Target, a bacterial DNA-binding protein: MPKTKNLGIDLTPPAEVALAAEKGLALRRKYKRGGTNVGVARARDLKGRKSLSTQTIKRMVYFFQRHEIDKQAENFGNEDDPSAGYVAWLLWGGDPGRAWAEKLAAEIKASEGKPKDG

Starting binder, a 123-residue nanobody (VHH): QVQLQESGGGLVQPGGSLRLSCAASGFTLSNSIMSWVRQAPGEGREWVSDIGPKYGFTFYADSVKGRFTIARDNVKNTLYLLMDSLKSDDTAVYYCARIAPGAGDGEYDYDHWGQGTQVTVSS

Structure prediction before any mutation:
């Protein structure tokens, strides 16, 4: 039955987002690069499929918009020699996380009515 | 070329209000994360507030939450900081800045800054 949400929106990460975060953590451990403590904490919450706050969804949108240019790096997407940007991208949920956060962002925006209330 | 120009600073009494403006040229504000950052005399730079692209989500430092409002006018390509209930601790030069895209998930890295506008709250 319903998980209580601030806006009636399900903020639980889908399985594919959790899997991307898990991959990010594994690659970071193996290659000792990418992400900061903020990214690691984010990835642990995503991997654990913990219901997030709307503020966290907004921070995910910020991350993906700010870091989209990292996809141009030579080793982005290379799991055998990953770029730091790729590891960070996965820690925040990867492409599934981006798609999920963008979908929720539109719903959150509509529910709040004003950018400054976010 | 990217340019940011702040205005609206001045001298106010404690409890007063000011509206800062940041006129942007050379890029569209709504495509970037924009920040207000302040620097008090003899201090390092302190992040104040962000507004993000597309959805316009906002974040505030705890020290200004509830008193300051960041806003954007996409028609005028201008960023605002509305400051209410000003205190002496708010005395600083206020800068608007554009957050640089790139790697790193916990640190602000700014690629363009305005010249700053002085806000002085005298008691």
């Amino acid at each position: 039955m319903p998980k209580t949400k601030n806006l009636g929106i399900d903020l639980t990460p889908p399985a594919e987002v959790a899997l991307a975060a898990e991959k990010g953590l594994a690659l970071r451990r193996k290659y000792k690069r990418g992400g900061t403590n903020v990214g690691v904490a984010r990835a642990r919450d995503l991997k654990g499929r913990k219901s997030l706050s709307t503020q966290t969804i907004k921070r995910m949108v910020y991350f993906f918009q700010r870091h989209e240019i990292d996809k141009q790096a030579e080793n982005f997407g290379n799991e055998d020699d990953p770029s730091a940007g790729y590891v960070a991208w996965l820690l925040w949920g990867g492409d599934p996380g981006r798609a999920w956060a963008e979908k929720l962002a539109a719903e959150i925006k509509a529910s709040e009515g004003k950018p400054k209330d976010g | 070329q990217v340019q940011l120009q702040e205005s609206g600073g001045g001298l106010v009494q404690p409890g007063g209000s000011l509206r800062l403006s940041c006129a942007a040229s050379g890029f569209t504000l709504s495509n970037s994360i924009m920040s207000w950052v302040r620097q008090a005399p003899g201090e390092g730079r302190e992040w104040v507030s962000d507004i993000g692209p597309k959805y316009g989500f906002t974040f505030y430092a705890d020290s200004v939450k509830g008193r300051f409002t960041i806003a954007r006018d996409n028609v005028k390509n201008t960023l605002y900081l509305l400051m209410d209930s000003l205190k002496s601790d708010d005395t600083a030069v206020y800068y608007c800045a554009r957050i640089a895209p790139g790697a790193g998930d916990g640190e602000y890295d700014y690629d363009h800054w305005g010249q700053g506008t002085q806000v002085t709250v005298s008691s």

The site is a mostly helical face of the target, with Tyr62 and Arg66 at its centre. The binder's CDR2 lies against target residues from Lys58 to Gln65 and from Glu102 to Lys109, and CDR1 touches target Tyr62. CDR3 runs past target Arg66 and reaches Trp92 and the loop residues Gly35 and Thr36.

Residues are numbered sequentially along each chain, not by an antibody scheme. Every structure here is a computed model, and every outcome is a prediction rather than a measurement.

## Variant 1: Glu107 to Pro

Introducing Glu107 to Pro into the binder decreases its predicted affinity for the target. In the starting design, the backbone of this CDR3 residue hydrogen-bonds to target Arg66, while the proline variant cannot be placed reliably. Proline lacks an amide hydrogen and restricts the backbone, either of which could disturb the loop.

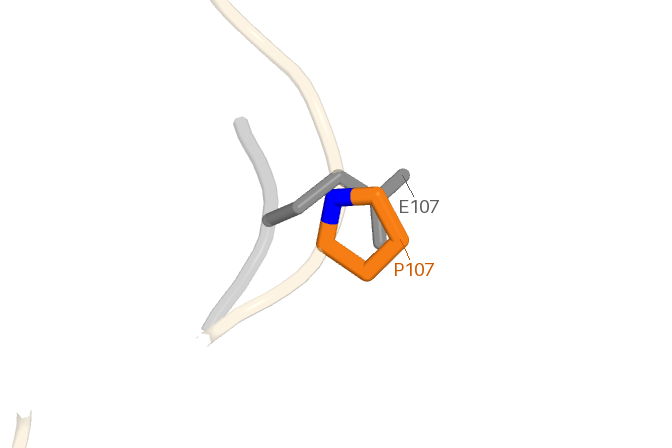
Glu107 to Pro, laid onto the earlier pose, with the old side chain gray and the new one orange; target residues, blue in other close-ups, are too distant to be drawn. These views use one predicted model apiece and draw its polar contacts as dashes; the text follows the consensus of the predictions, so the two can differ.

## Variant 2: Lys54 to Arg

Summary for Lys54 to Arg: a predicted setback. Lys54 in CDR2 forms a salt bridge with target Glu102. Arginine keeps the positive charge, yet the modelled complex becomes uncertain, so the reach or shape of the charged group may matter as well.

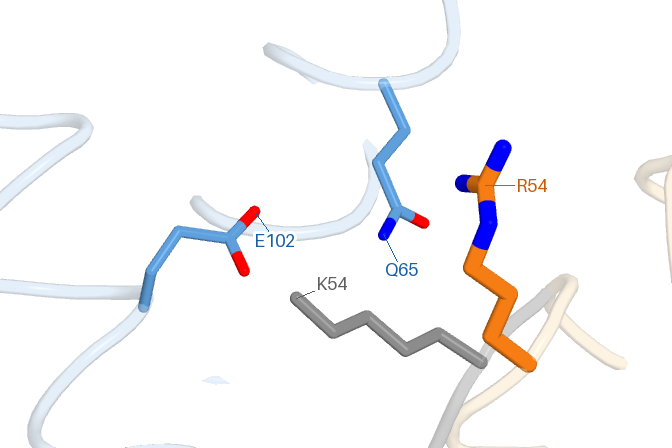
Lys54 to Arg, with target Gln65 and Glu102.

## Variant 3: Ala103 to Glu

Consequence of Ala103 to Glu: weakened binding in the model. The backbone of Ala103 in CDR3 hydrogen-bonds to target Asp70, and no dependable pose emerges with glutamate. A longer, negatively charged side chain near that aspartate plausibly brings both crowding and repulsion.

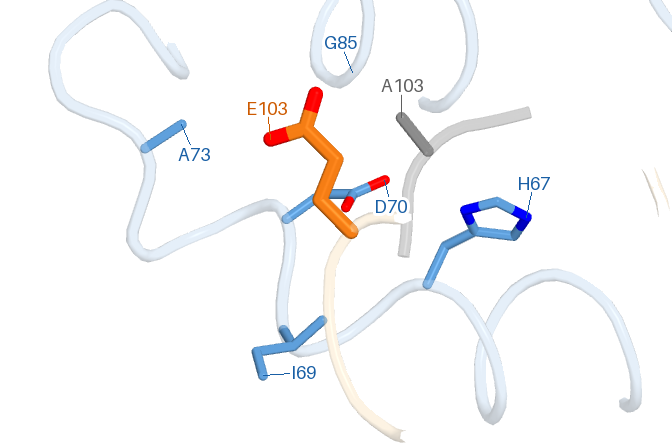
Ala103 to Glu, laid onto the earlier pose, with target His67, Ile69, Asp70, Ala73 and Gly85.

## Variant 4: Ile99 to Val

Introducing Ile99 to Val increases the binder's predicted affinity. Both side chains rest against target Arg66 from the start of CDR3, and the backbone hydrogen bond from binder Glu107 to that arginine disappears. The contacts do not explain the gain, though valine, one carbon smaller, may fit more easily. This variant replaces the starting binder as the working design.

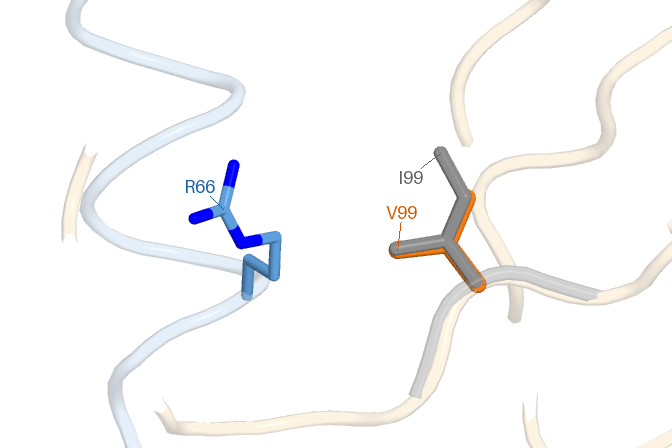
Ile99 to Val, with target Arg66.

## Variant 5: Ala103 to Gly

Summary for Ala103 to Gly: a large predicted improvement. In the working design, the Ala103 backbone hydrogen-bonds to target His67, whereas glycine only grazes that residue. Added contact at this position therefore cannot be the cause. Taken with the glutamate result, this suggests that the loop has little room for a side chain here, or prefers a turn that glycine adopts easily. Gly103 joins Val99 in the working design.

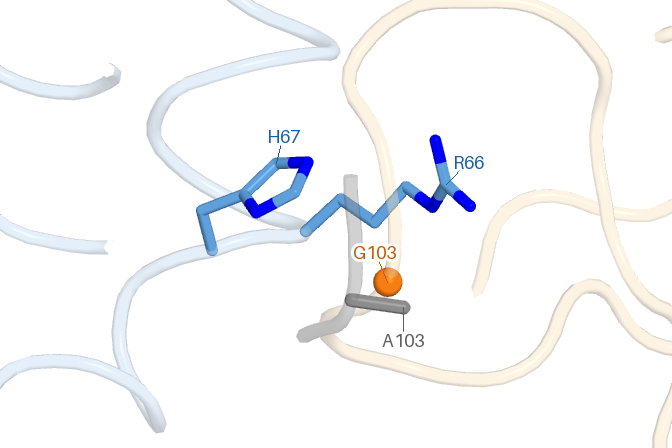
Ala103 to Gly, with target Arg66 and His67.

## Variant 6: Asp105 to His

Consequence of Asp105 to His: greatly weakened predicted binding. Asp105 in CDR3 nestles among target Gly35, Thr36, Phe63 and Trp92. It hydrogen-bonds to the backbone of Thr36 and Gly39 and to the side chains of Thr36 and Trp92. With histidine, the binder has no trustworthy placement. A compact carboxylate suits such a cluster of hydrogen-bond donors, and a larger, mostly neutral ring probably cannot replace it.

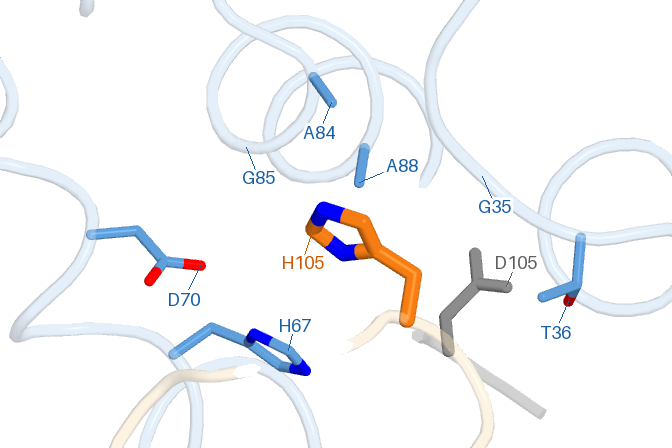
Asp105 to His, with target residues including Gly35, Thr36, His67 and Asp70.

## Variant 7: Phe59 to Ser

Introducing Phe59 to Ser sharply decreases predicted affinity. The Phe59 ring in CDR2 lies against target Gln55, Lys58, Arg59 and Tyr62, while serine only just reaches Gln55 and Tyr62. The carbon-rich stems of lysine and arginine, together with a tyrosine ring, offer a nonpolar surface that serine is probably too small and polar to cover.

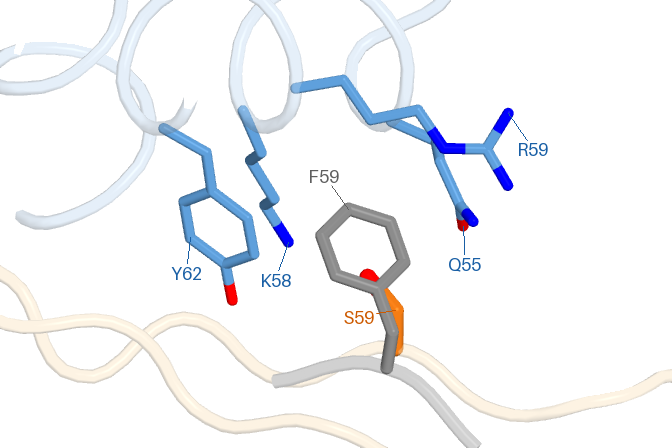
Phe59 to Ser, with target Gln55, Lys58, Arg59 and Tyr62.

## Variant 8: Phe59 to Glu

Summary for Phe59 to Glu: a large predicted setback. Glutamate could in principle pair with target Lys58 or Arg59, both touched by the phenylalanine, but the model settles on no reliable complex. As with serine, the likely problem is the missing ring, and complementary charge does not appear to make up for it.

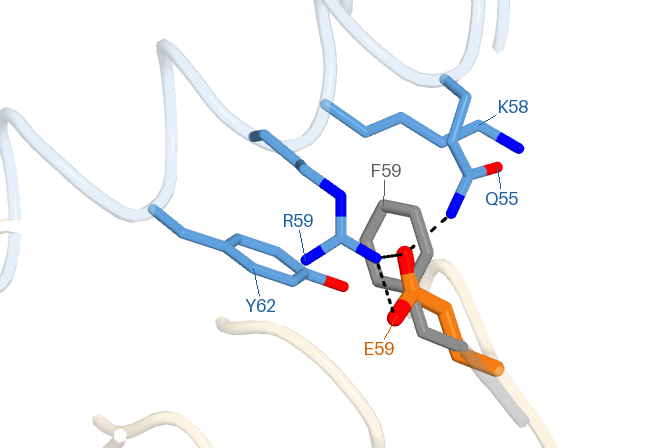
Phe59 to Glu, with target Gln55, Lys58, Arg59 and Tyr62.

## Variant 9: Phe57 to Met

Consequence of Phe57 to Met: much weaker computed binding. Phe57 in CDR2 spans target Lys58, Ala105, Ile108 and Lys109, and its backbone hydrogen-bonds to target Tyr62. Methionine leaves the pose in doubt. Hydrophobicity alone seems insufficient, perhaps because a flexible chain fills this space less well than a flat ring.

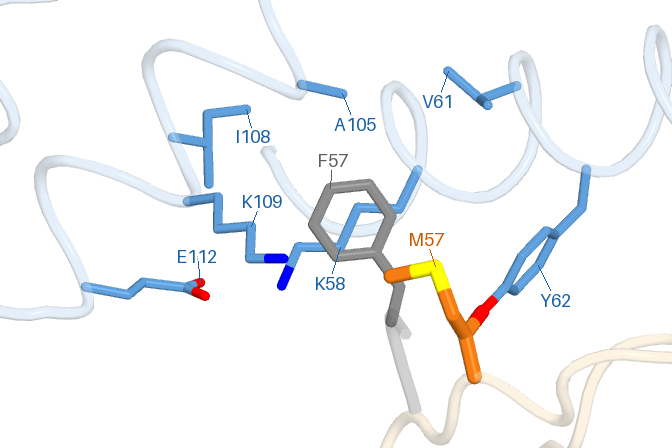
Phe57 to Met, with target residues including Lys58, Tyr62, Ala105, Ile108 and Lys109.

## Variant 10: Ala100 to Tyr

Introducing Ala100 to Tyr greatly decreases the binder's expected affinity. This CDR3 position hydrogen-bonds to target Arg66 through its backbone both before and after the edit, so the contacts leave the loss unexplained. One possibility is that the bulky ring interferes with the shape of the loop itself.

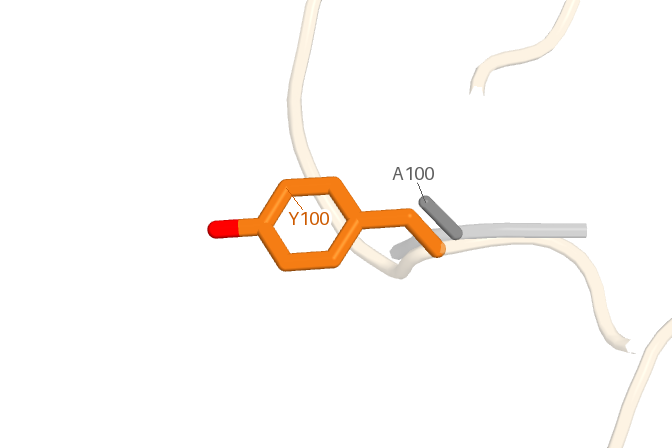
Ala100 to Tyr, with no target residue near enough to be drawn.

## Variant 11: Val99 to Trp

Summary for Val99 to Trp: a setback in the prediction. Tryptophan keeps valine's contact with target Arg66 and also reaches Tyr62. Elsewhere, binder Asp105 loses its hydrogen bond to the backbone of target Gly39, and binder Tyr108 no longer leans on Arg66. The large ring appears to gain contact at its neighbours' expense, which fits the earlier preference for valine over isoleucine.

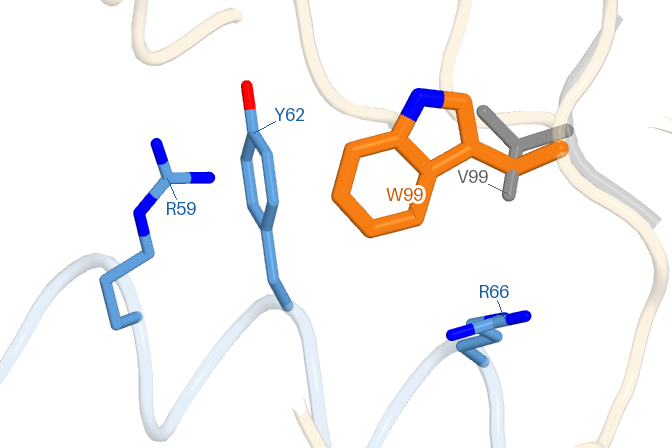
Val99 to Trp, with target Arg59, Tyr62 and Arg66.

## Variant 12: Tyr108 to Asn

Consequence of Tyr108 to Asn: far weaker modelled binding. Tyr108 in CDR3 rests against target Arg66, whereas asparagine hydrogen-bonds to target Tyr62 and Arg66. Binder Glu107 regains its backbone bond to Arg66, and binder Phe57 gains contact with target Val61. However, Phe57 loses its backbone bond to Tyr62, and binder Phe59 parts from target Gln55. The new polar contacts apparently do not repay the lost ring and the changes in CDR2.

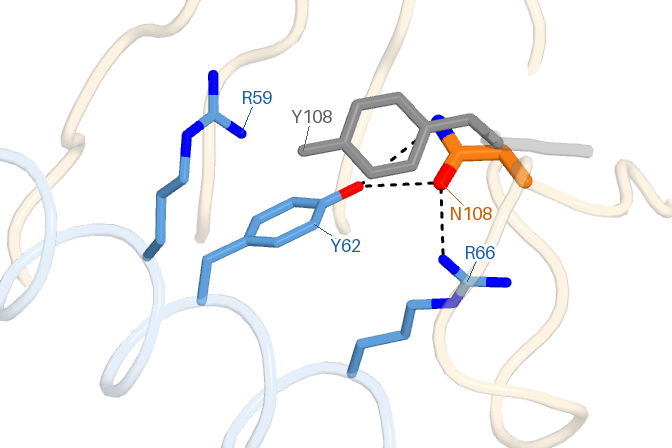
Tyr108 to Asn, with target Arg59, Tyr62 and Arg66.

## Variant 13: Ala100 to Ile

Introducing Ala100 to Ile lowers predicted affinity by a wide margin. Alanine's backbone hydrogen bond to target Arg66 gives way to a glancing contact. Since tyrosine keeps that bond and also fares badly, excess bulk is the more likely common cause.

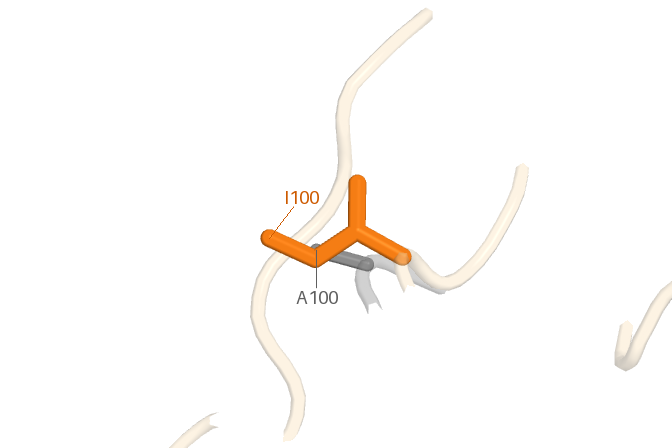
Ala100 to Ile, with no target residue near enough to be drawn.

## Variant 14: Ile33 to Pro

Summary for Ile33 to Pro: a predicted setback. Both residues contact target Tyr62 and Arg66 from CDR1, and the differences appear in CDR2. Binder Phe57 trades target Ile108 for Val61 and loses its backbone bond to Tyr62, while binder Phe59 loses target Gln55. Proline may be altering how the neighbouring loop is seated.

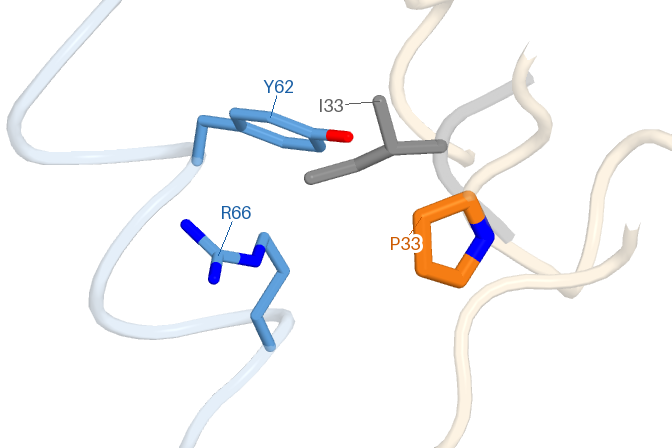
Ile33 to Pro, with target Tyr62 and Arg66.

## Variant 15: Gly104 to Ser

Consequence of Gly104 to Ser: strengthened binding in the model. The backbone hydrogen bond from this CDR3 position to target Arg66 persists, while binder Val99 loses its contact with that arginine. These contacts do not account for the gain, though serine may steady the loop by limiting backbone freedom. Ser104 is carried into the working design.

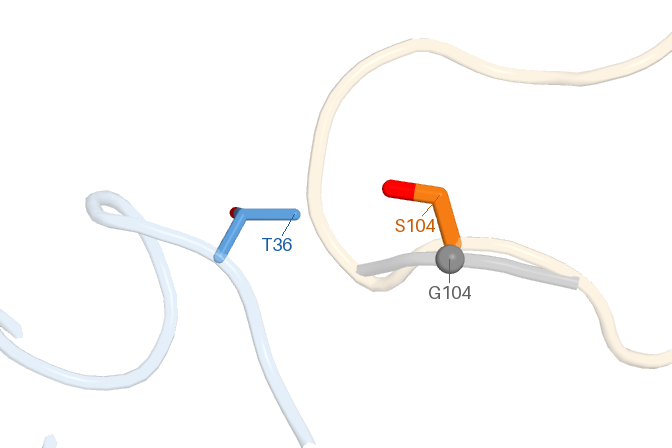
Gly104 to Ser, with target Thr36.

## Variant 16: Phe57 to Tyr

Introducing Phe57 to Tyr sharply decreases computed affinity. Phenylalanine sits against target Lys58, Tyr62, Ala105, Ile108 and Lys109, but tyrosine merely brushes Lys109. Binder Pro53 loses its hold on target Tyr62, and binder Tyr55 no longer rests against target Glu102, although binder Pro101 gains contact with target Ile69. The added hydroxyl probably cannot be accommodated and displaces CDR2. Together with the methionine result, this points to a space closely matched to phenylalanine.

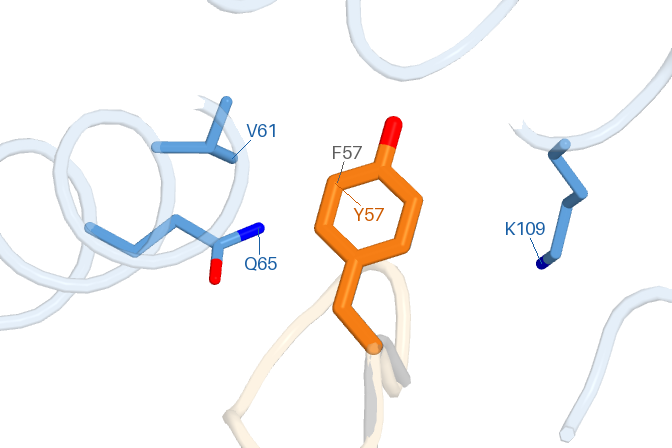
Phe57 to Tyr, with the old binder laid onto the new pose and target Val61, Gln65 and Lys109 drawn.

## The resulting design

The best design overall is variant 15, which carries Ile99 to Val, Ala103 to Gly and Gly104 to Ser, all in CDR3. It is predicted to bind far better than the starting binder, and its interface is modelled with confidence.

Final sequence: QVQLQESGGGLVQPGGSLRLSCAASGFTLSNSIMSWVRQAPGEGREWVSDIGPKYGFTFYADSVKGRFTIARDNVKNTLYLLMDSLKSDDTAVYYCARVAPGGSDGEYDYDHWGQGTQVTVSS

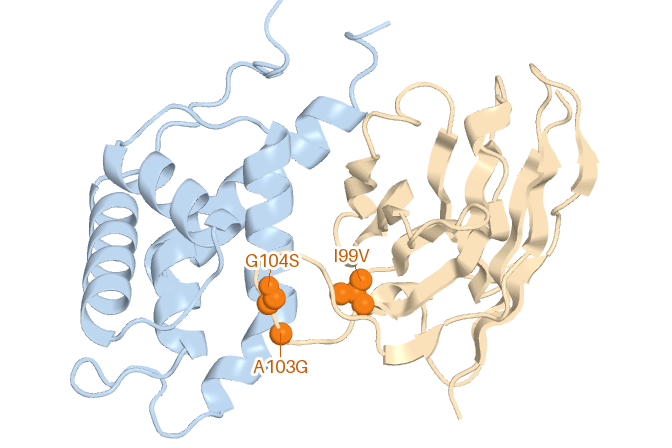
The whole final complex, with the target pale blue, the binder pale orange and the side chains that differ from the start as orange spheres.

## What the target wants from a binder

In CDR2, the predictions favor phenylalanine at binder positions 57 and 59, covering the helical surface around target Lys58 and Tyr62. Lysine is preferred to arginine at position 54, opposite target Glu102. Binder Pro53 and Tyr55 also contribute to the modelled interface, though no variant tests them. In CDR1, isoleucine is favored over proline at position 33.

In CDR3, the predictions favor aspartate at 105 for the hydrogen-bond donors of target Thr36, Gly39 and Trp92. They also favor tyrosine at 108, which in the final model lies on target Arg66 and hydrogen-bonds to Arg59. The loop grips Arg66 largely through its backbone and does best with small side chains: valine at 99, alanine at 100, glycine at 103 and serine at 104.

The predictions argue against bulk at binder positions 99 and 100, glutamate at 103, histidine at 105 and proline at 33 or 107. They also disfavor exchanging the rings at 59 and 108 for smaller polar groups, even where new hydrogen bonds or charge pairs look possible. At 57, even substitutes as close as methionine and tyrosine carry a large predicted cost.